# Tuning a minibinder against a DUF1844 protein

How can one small protein suit a surface that is partly oily and partly acidic? This site mixes nonpolar side chains and glutamates on helices with a loop that offers prolines, an aspartate and exposed backbone. The target is a DUF1844 domain-containing protein from the PVC group, and the sequence may cover just one domain.

All structures here, and every gain, loss or tie, are computed estimates, not measurements.

Target sequence: MPEASFSFFVTTLAMQATIALGDVPEPQTNKSQENLPQAKFIVDTLGMLQEKTKGNLTQEEAALIEGVLYELRMSYVQKTGGKK

Starting binder, 77 residues: DRAWSERVSPRARRIMRIFLRVLLRENGIRLDPEEEERFFEFLIGLILFAYPYALSSDFREIYREFRRYRRRHRGAA

In silico complex, binder last:
């Protein structure tokens, strides 16, 4: 079992967000389903964590949460930009 | 029908690679970029990124299975 860490926690949340965004299919059905309210909640949670931890992260930790937030936000915008 | 790995978006793959790098570092494993990519493909082919808690908790055993797989197949090429 790896140690609990900021990097592990952040990337685990990011993985859950990719499922909610429909970017990762569910393994049992092999189908992607979007739950955009849940995805937004997780992405907003990561943004809150970034803000609450500002000034207390290593350079690597800061780059990691910035990188996953960039990818998740881009996916969210792409999936909401096609609304009628 | 397309395989699970083919349905994973490029953005999700980038996040999965970040997660793999975290797991490698937390477990003291250094891989050159080519071996890291081969391990990534091994994990995605086994659908292990869909189960991030299990992947993290069994990571060392999974890495040993990857190394066994690589040794057997390296001699076949």
């Amino acid at each position: 079992m790896p140690e609990a860490s900021f990097s592990f926690f952040v990337t685990t949340l990011a993985m859950q967000a990719t499922i909610a965004l429909g970017d990762v299919p569910e393994p049992q059905t092999n189908k992607s389903q979007e739950n955009l309210p849940q995805a937004k909640f997780i992405v907003d949670t990561l943004g809150m964590l970034q803000e609450k931890t500002k000034g207390n992260l290593t350079q690597e930790e800061a780059a990691l949460i910035e990188g996953v937030l960039y990818e998740l936000r881009m996916s969210y915008v792409q999936k909401t930009g096609g609304k009628k | 029908d397309r395989a699970w790995s083919e349905r994973v978006s490029p953005r999700a793959r980038r996040i999965m690679r970040i997660f793999l790098r975290v797991l490698l570092r937390e477990n003291g494993i250094r891989l050159d970029p080519e071996e890291e990519e081969r391990f990534f493909e091994f994990l995605i082919g086994l659908i292990l990124f869909a189960y991030p808690y299990a992947l993290s908790s069994d990571f060392r055993e999974i890495y040993r299975e990857f190394r066994r797989y690589r040794r057997r197949h390296r001699g076949a090429a």

Each trial mutates the current lead, the best binder so far. Mutations carry forward only when they improve on it.

## Trial 1: S9K and S56G

Problem: The binder's loop residue Ser9 hydrogen-bonds to target Asp23, including a backbone-to-backbone bond. Its Ser56, in helix 3, rests on target Pro2 and Phe8. What happens with lysine at 9 and glycine at 56?

Solution: Predicted affinity rises, and this pair becomes the current lead. Lys9 keeps the backbone bond and the packing but loses serine's other hydrogen bond, while Gly56 only grazes the target. A positive charge may suit the acidic neighborhood, though neither mutation can be credited alone.

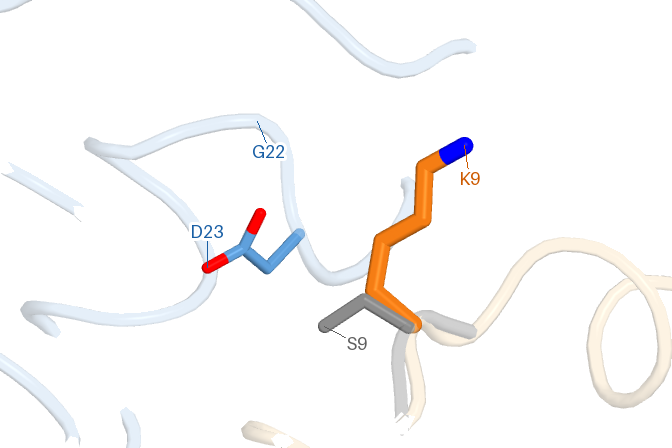
S9K beside target Gly22 and Asp23, with the old side chain gray, the new one orange and target residues blue. These views use one predicted model apiece and draw its polar contacts as dashes; the text goes by what most predictions agree on, which may be fewer bonds.

## Trial 2: K9S and F19M

Problem: Lys9 lies against target Asp23, and Phe19, in helix 1, against target Phe8 and Thr11. How does restoring serine combine with a flexible methionine at 19?

Solution: The variant comes out behind in the prediction. Ser9 regains its extra hydrogen bond, and Met19 touches target Thr11 and Met15. Either mutation could be responsible.

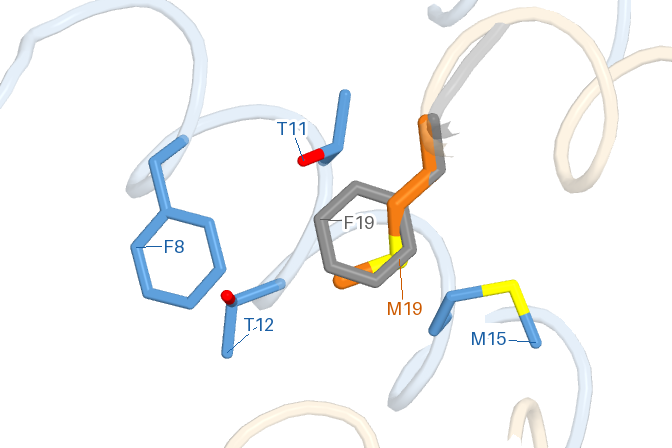
F19M with target Phe8, Thr11, Thr12 and Met15.

## Trial 3: R7G and R11A

Problem: The binder's loop residue Arg7 leans on target Pro25. Arg11, in helix 1, forms a salt bridge with target Glu71 and packs against Met74 and Ser75. What does trimming both arginines do?

Solution: Predicted affinity is about unchanged, so the current lead stays. Both small residues hardly reach the target, and binder Arg2 loses its hydrogen bond to target Asn30. New packing, of binder Trp4 on target Pro27 and binder Ile15 on target Thr18, may compensate.

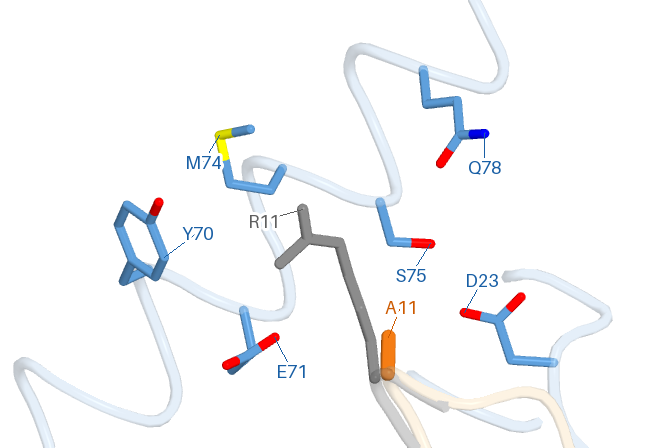
R11A with target Asp23, Glu71, Met74 and Ser75.

## Trial 4: R11L

Problem: Arg11 offers both a charge for target Glu71 and a long chain for Met74 and Ser75. Can nonpolar leucine serve instead?

Solution: This design is expected to be a weaker binder. Leu11 touches only target Ser75, and binder Ile15 trades target Leu72 for Ala14, Met15 and Thr18. Since alanine was tolerated alongside R7G, the missing salt bridge may be only part of the cost; branched bulk may also fit poorly.

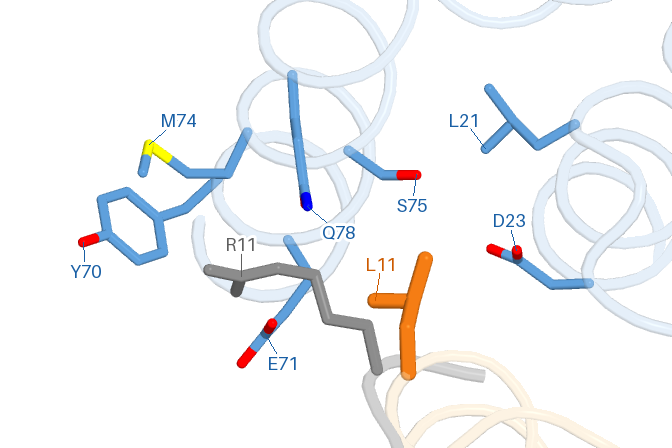
R11L with target Glu71, Met74 and Ser75.

## Trial 5: F49Q and Y53W

Problem: The binder's loop residue Phe49 brushes target Met15, while Tyr53, in helix 3, sits on target Phe8. What follows from a polar residue at 49 and a larger ring at 53?

Solution: Predicted affinity falls sharply. Gln49 skims target Pro27, Trp53 moves to target Phe9 and Thr12, and binder Ala50 and Tyr51 both let go of Pro27. The pair probably unsettles this stretch of the binder, but their shares are unknown.

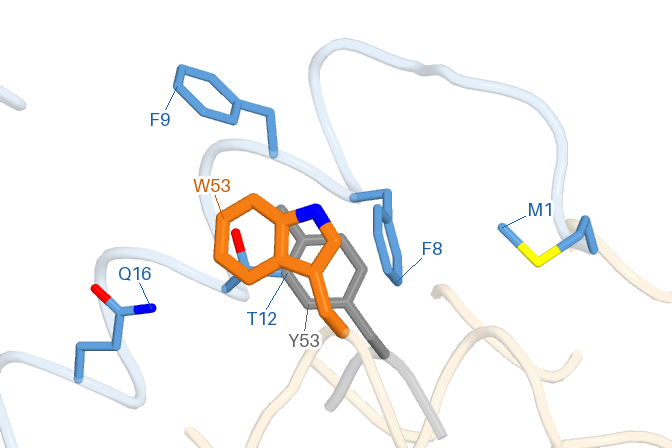
Y53W with target Met1, Phe8, Phe9 and Thr12.

## Trial 6: R7K and K9Y

Problem: Arg7 touches target Pro25, and Lys9 holds target Asp23 through the backbone. How do lysine at 7 and an aromatic ring at 9 compare?

Solution: The pair scores below the current lead in the prediction. Lys7 keeps Pro25 and adds packing and a hydrogen bond at target Asn30. Tyr9 preserves the Asp23 contacts, while binder Ser57 leaves target Met1. These contacts give no clear explanation, though losing the charge at 9 might matter.

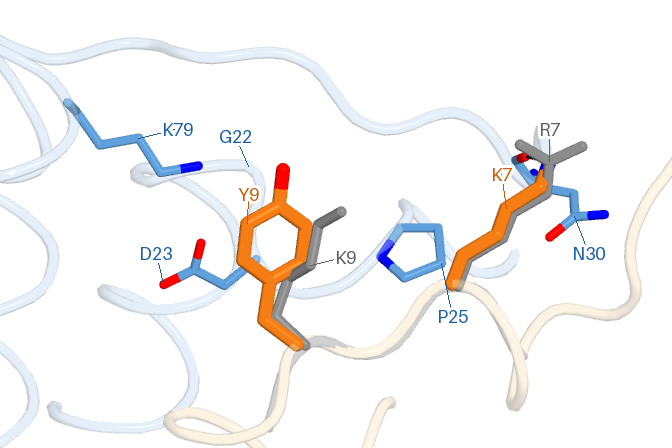
R7K and K9Y with target Asp23, Pro25 and Asn30.

## Trial 7: W4Y

Problem: The binder's loop residue Trp4 covers target Val24 and Pro25 and hydrogen-bonds to the Pro25 backbone. Does a smaller aromatic change things?

Solution: The two designs come out level in the prediction, and Trp4 stays. Tyr4 retains only the Pro25 packing, and binder Arg2 loses its bond to target Asn30. A ring against the proline may be enough.

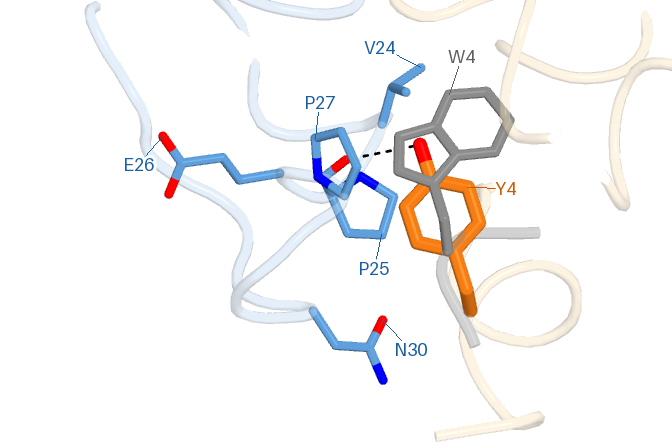
W4Y with target Val24, Pro25 and Asn30.

## Trial 8: R2S

Problem: Arg2, near the binder's N-terminus, hydrogen-bonds through its backbone to target Asn30. Does its side chain matter?

Solution: By the model, the serine variant is less likely to bind. Ser2 makes no lasting target contact. Yet the same bond vanished without penalty in trials 3 and 7, so it cannot readily explain the drop. Lost positive charge is one possibility.

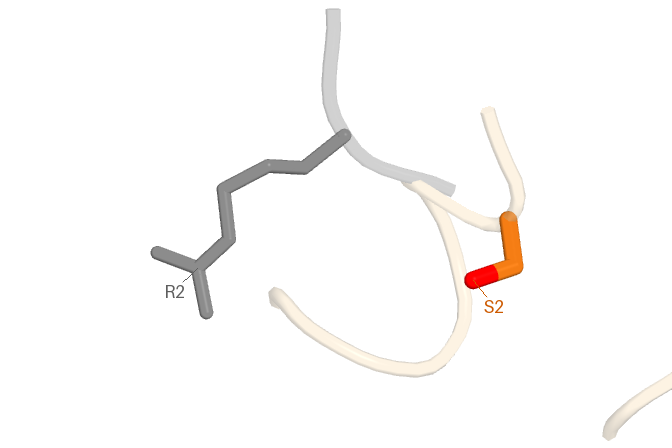
R2S, with the old binder laid onto the new pose and no target residue near enough to draw.

## Trial 9: W4P and K9T

Problem: Trp4 lies over target Val24 and Pro25, and Lys9 against target Asp23. What do a rigid proline and a small hydroxyl-bearing threonine bring?

Solution: Predicted affinity falls, and the binder shifts on the target. Thr9 keeps the backbone bond and adds another hydrogen bond to Asp23, but Pro4 has no stable contact. Binder Arg2 and Arg7 also release the target loop. Losing the aromatic ring plausibly loosens this end, although K9T may contribute.

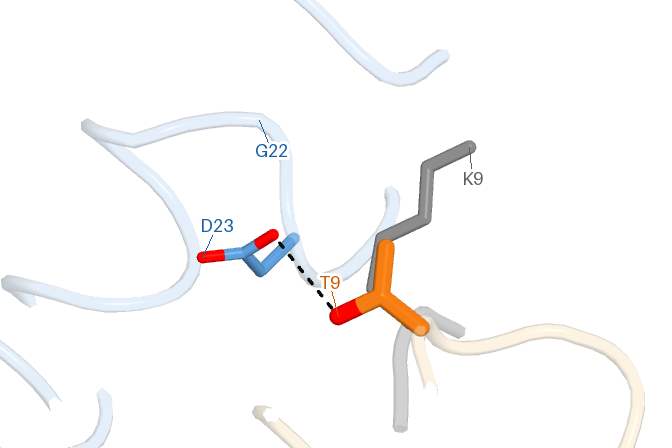
K9T with target Gly22 and Asp23.

## Trial 10: R11I

Problem: Arg11 spans target Glu71, Met74 and Ser75. How does isoleucine, which branches nearer the backbone than leucine, fare here?

Solution: It comes out behind in the prediction. Ile11 packs against Glu71 and Ser75, but cannot form the salt bridge and misses Met74. As with leucine, nonpolar bulk beside a carboxylate seems a poor exchange.

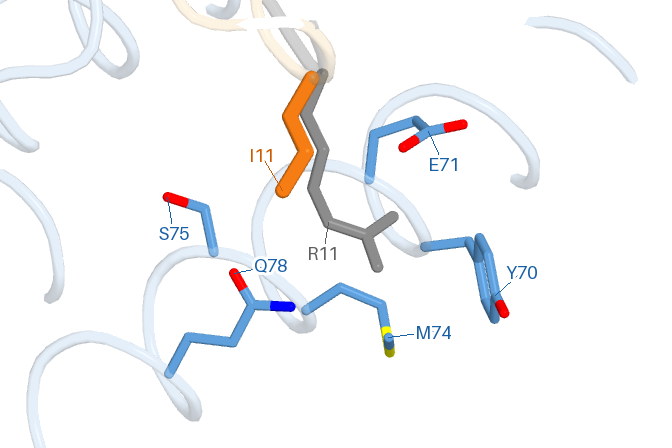
R11I with target Glu71, Met74 and Ser75.

## Trial 11: R11E

Problem: Arg11 pairs its positive charge with target Glu71. What if the side chain stays polar but reverses its charge?

Solution: A weaker binder is expected. Glu11 gives up arginine's contacts and sits close to target Asp23, which is also negative. Repulsion probably adds to the cost.

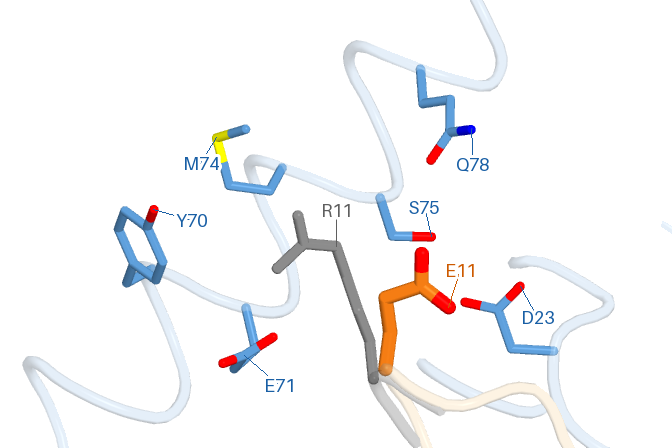
R11E with target Asp23 and Glu71.

## Trial 12: V8I and R11I

Problem: The binder's loop residue Val8 scarcely meets target Asp23, Val24 and Pro25, while Arg11 bridges to target Glu71. What does isoleucine do at both positions?

Solution: In the prediction, this variant scores below the current lead. Ile8 still only grazes the loop, and Ile11 again rests on target Glu71 and Ser75. R11I alone was also unfavorable, and V8I evidently does not rescue it.

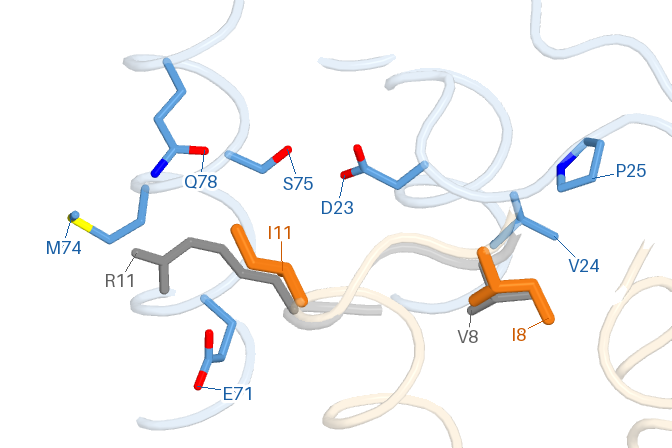
V8I and R11I with target Asp23, Pro25, Glu71 and Ser75.

## Trial 13: R11I and M16V

Problem: Arg11 engages target Glu71, Met74 and Ser75. Met16, also in helix 1, reaches target Met15 and Val24. How does R11I combine with a shorter side chain at 16?

Solution: The design is far less likely to bind, by the model, which cannot place it reliably. R11I alone still gave a defined complex, pointing to M16V for the extra damage in this background. Valine may be too short to join the target's helix and loop, and it favors helices less than methionine does.

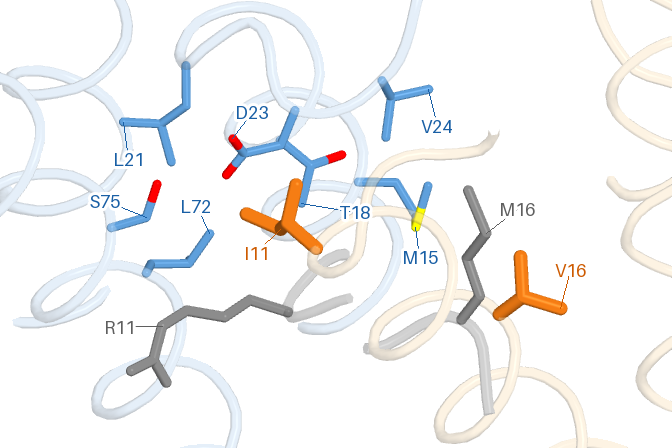
The R11I and M16V variant laid onto the earlier design's pose, with target Met15, Val24 and Ser75.

## Trial 14: A12Y

Problem: Ala12, in the binder's helix 1, sits against target Thr18 and Asp23. What does a large aromatic ring do there?

Solution: Predicted affinity falls steeply, and no trustworthy arrangement of the complex emerges. The likely reason is crowding: where a methyl group already meets the target, tyrosine has little room.

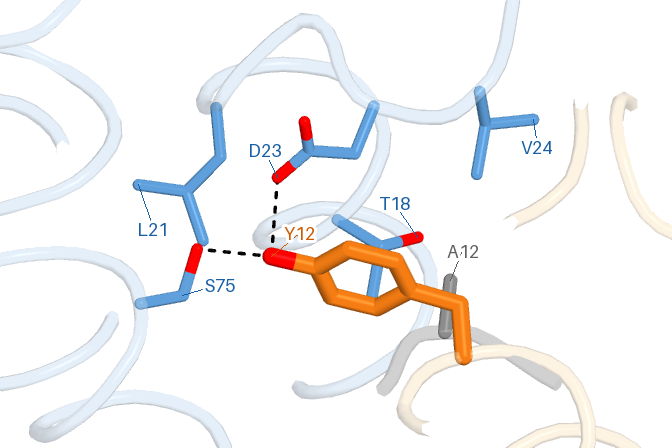
A12Y with target Thr18, Leu21 and Asp23.

## Trial 15: I15L

Problem: Ile15, in the binder's helix 1, contacts target Glu71 and Leu72. Does moving its branch point matter?

Solution: Predicted affinity holds about steady, so Ile15 remains. Leu15 keeps both partners and adds target Val68, which binder Ile18 gives up. Either isomer appears to fill this space adequately.

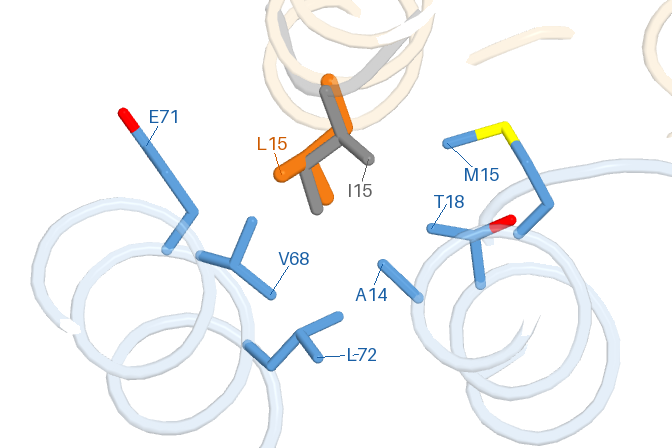
I15L with target Val68, Glu71 and Leu72.

## Trial 16: F19I

Problem: The binder's Phe19 lays its ring on target Phe8 and Thr11. What happens with a compact aliphatic side chain?

Solution: The variant comes out ahead in the prediction and becomes the current lead. Ile19 packs against target Thr11 and Met15. Nearby, binder Ile15 gains target Val68, binder Ile18 moves from Val68 to Gly67, and binder Leu23 leaves target Phe8. Isoleucine may let the helix seat better. Methionine reached the same two partners in trial 2, but K9S clouds that comparison.

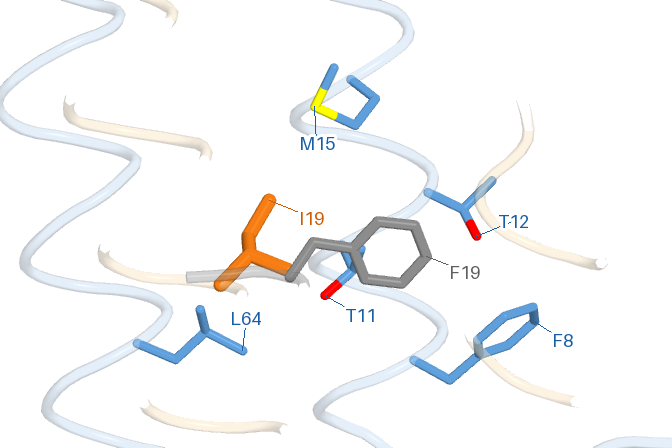
F19I with target Phe8, Thr11 and Met15.

## What this target wants

The best design overall carries S9K, S56G and F19I. It is expected to be a much stronger binder than the start, and its interface is modelled with confidence.

Final binder: DRAWSERVKPRARRIMRIILRVLLRENGIRLDPEEEERFFEFLIGLILFAYPYALGSDFREIYREFRRYRRRHRGAA

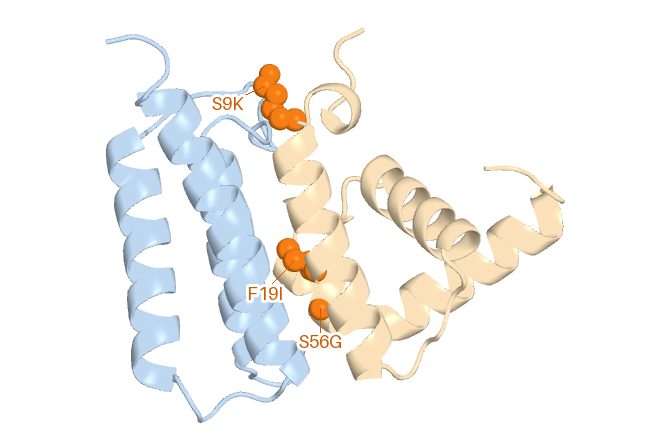
The whole final complex, with the target pale blue, the binder pale orange and side chains that differ from the start as orange spheres.

Helix 1 carries much of the interface. The predictions favor small alanine at binder position 12, isoleucine or leucine at 15, long methionine at 16 and isoleucine at 19. Around this nonpolar core, binder Arg11 and Arg14 pair with target Glu71, and binder Arg25 with target Glu60, although only Arg11 was varied.

Along the target's loop, the predictions favor arginine at binder position 2, an aromatic ring at 4 and lysine at 9, adopted together with glycine at 56. The backbone bond from position 9 to target Asp23 persists with every side chain tried there. Binder Ala50 and Tyr51 cover target Pro27, and binder Tyr53 covers target Phe8.

The predictions disfavor bulk at 12, acidic or branched nonpolar residues at 11, and serine at 2. They also warn against the pairings of M16V with R11I, F49Q with Y53W, and W4P with K9T.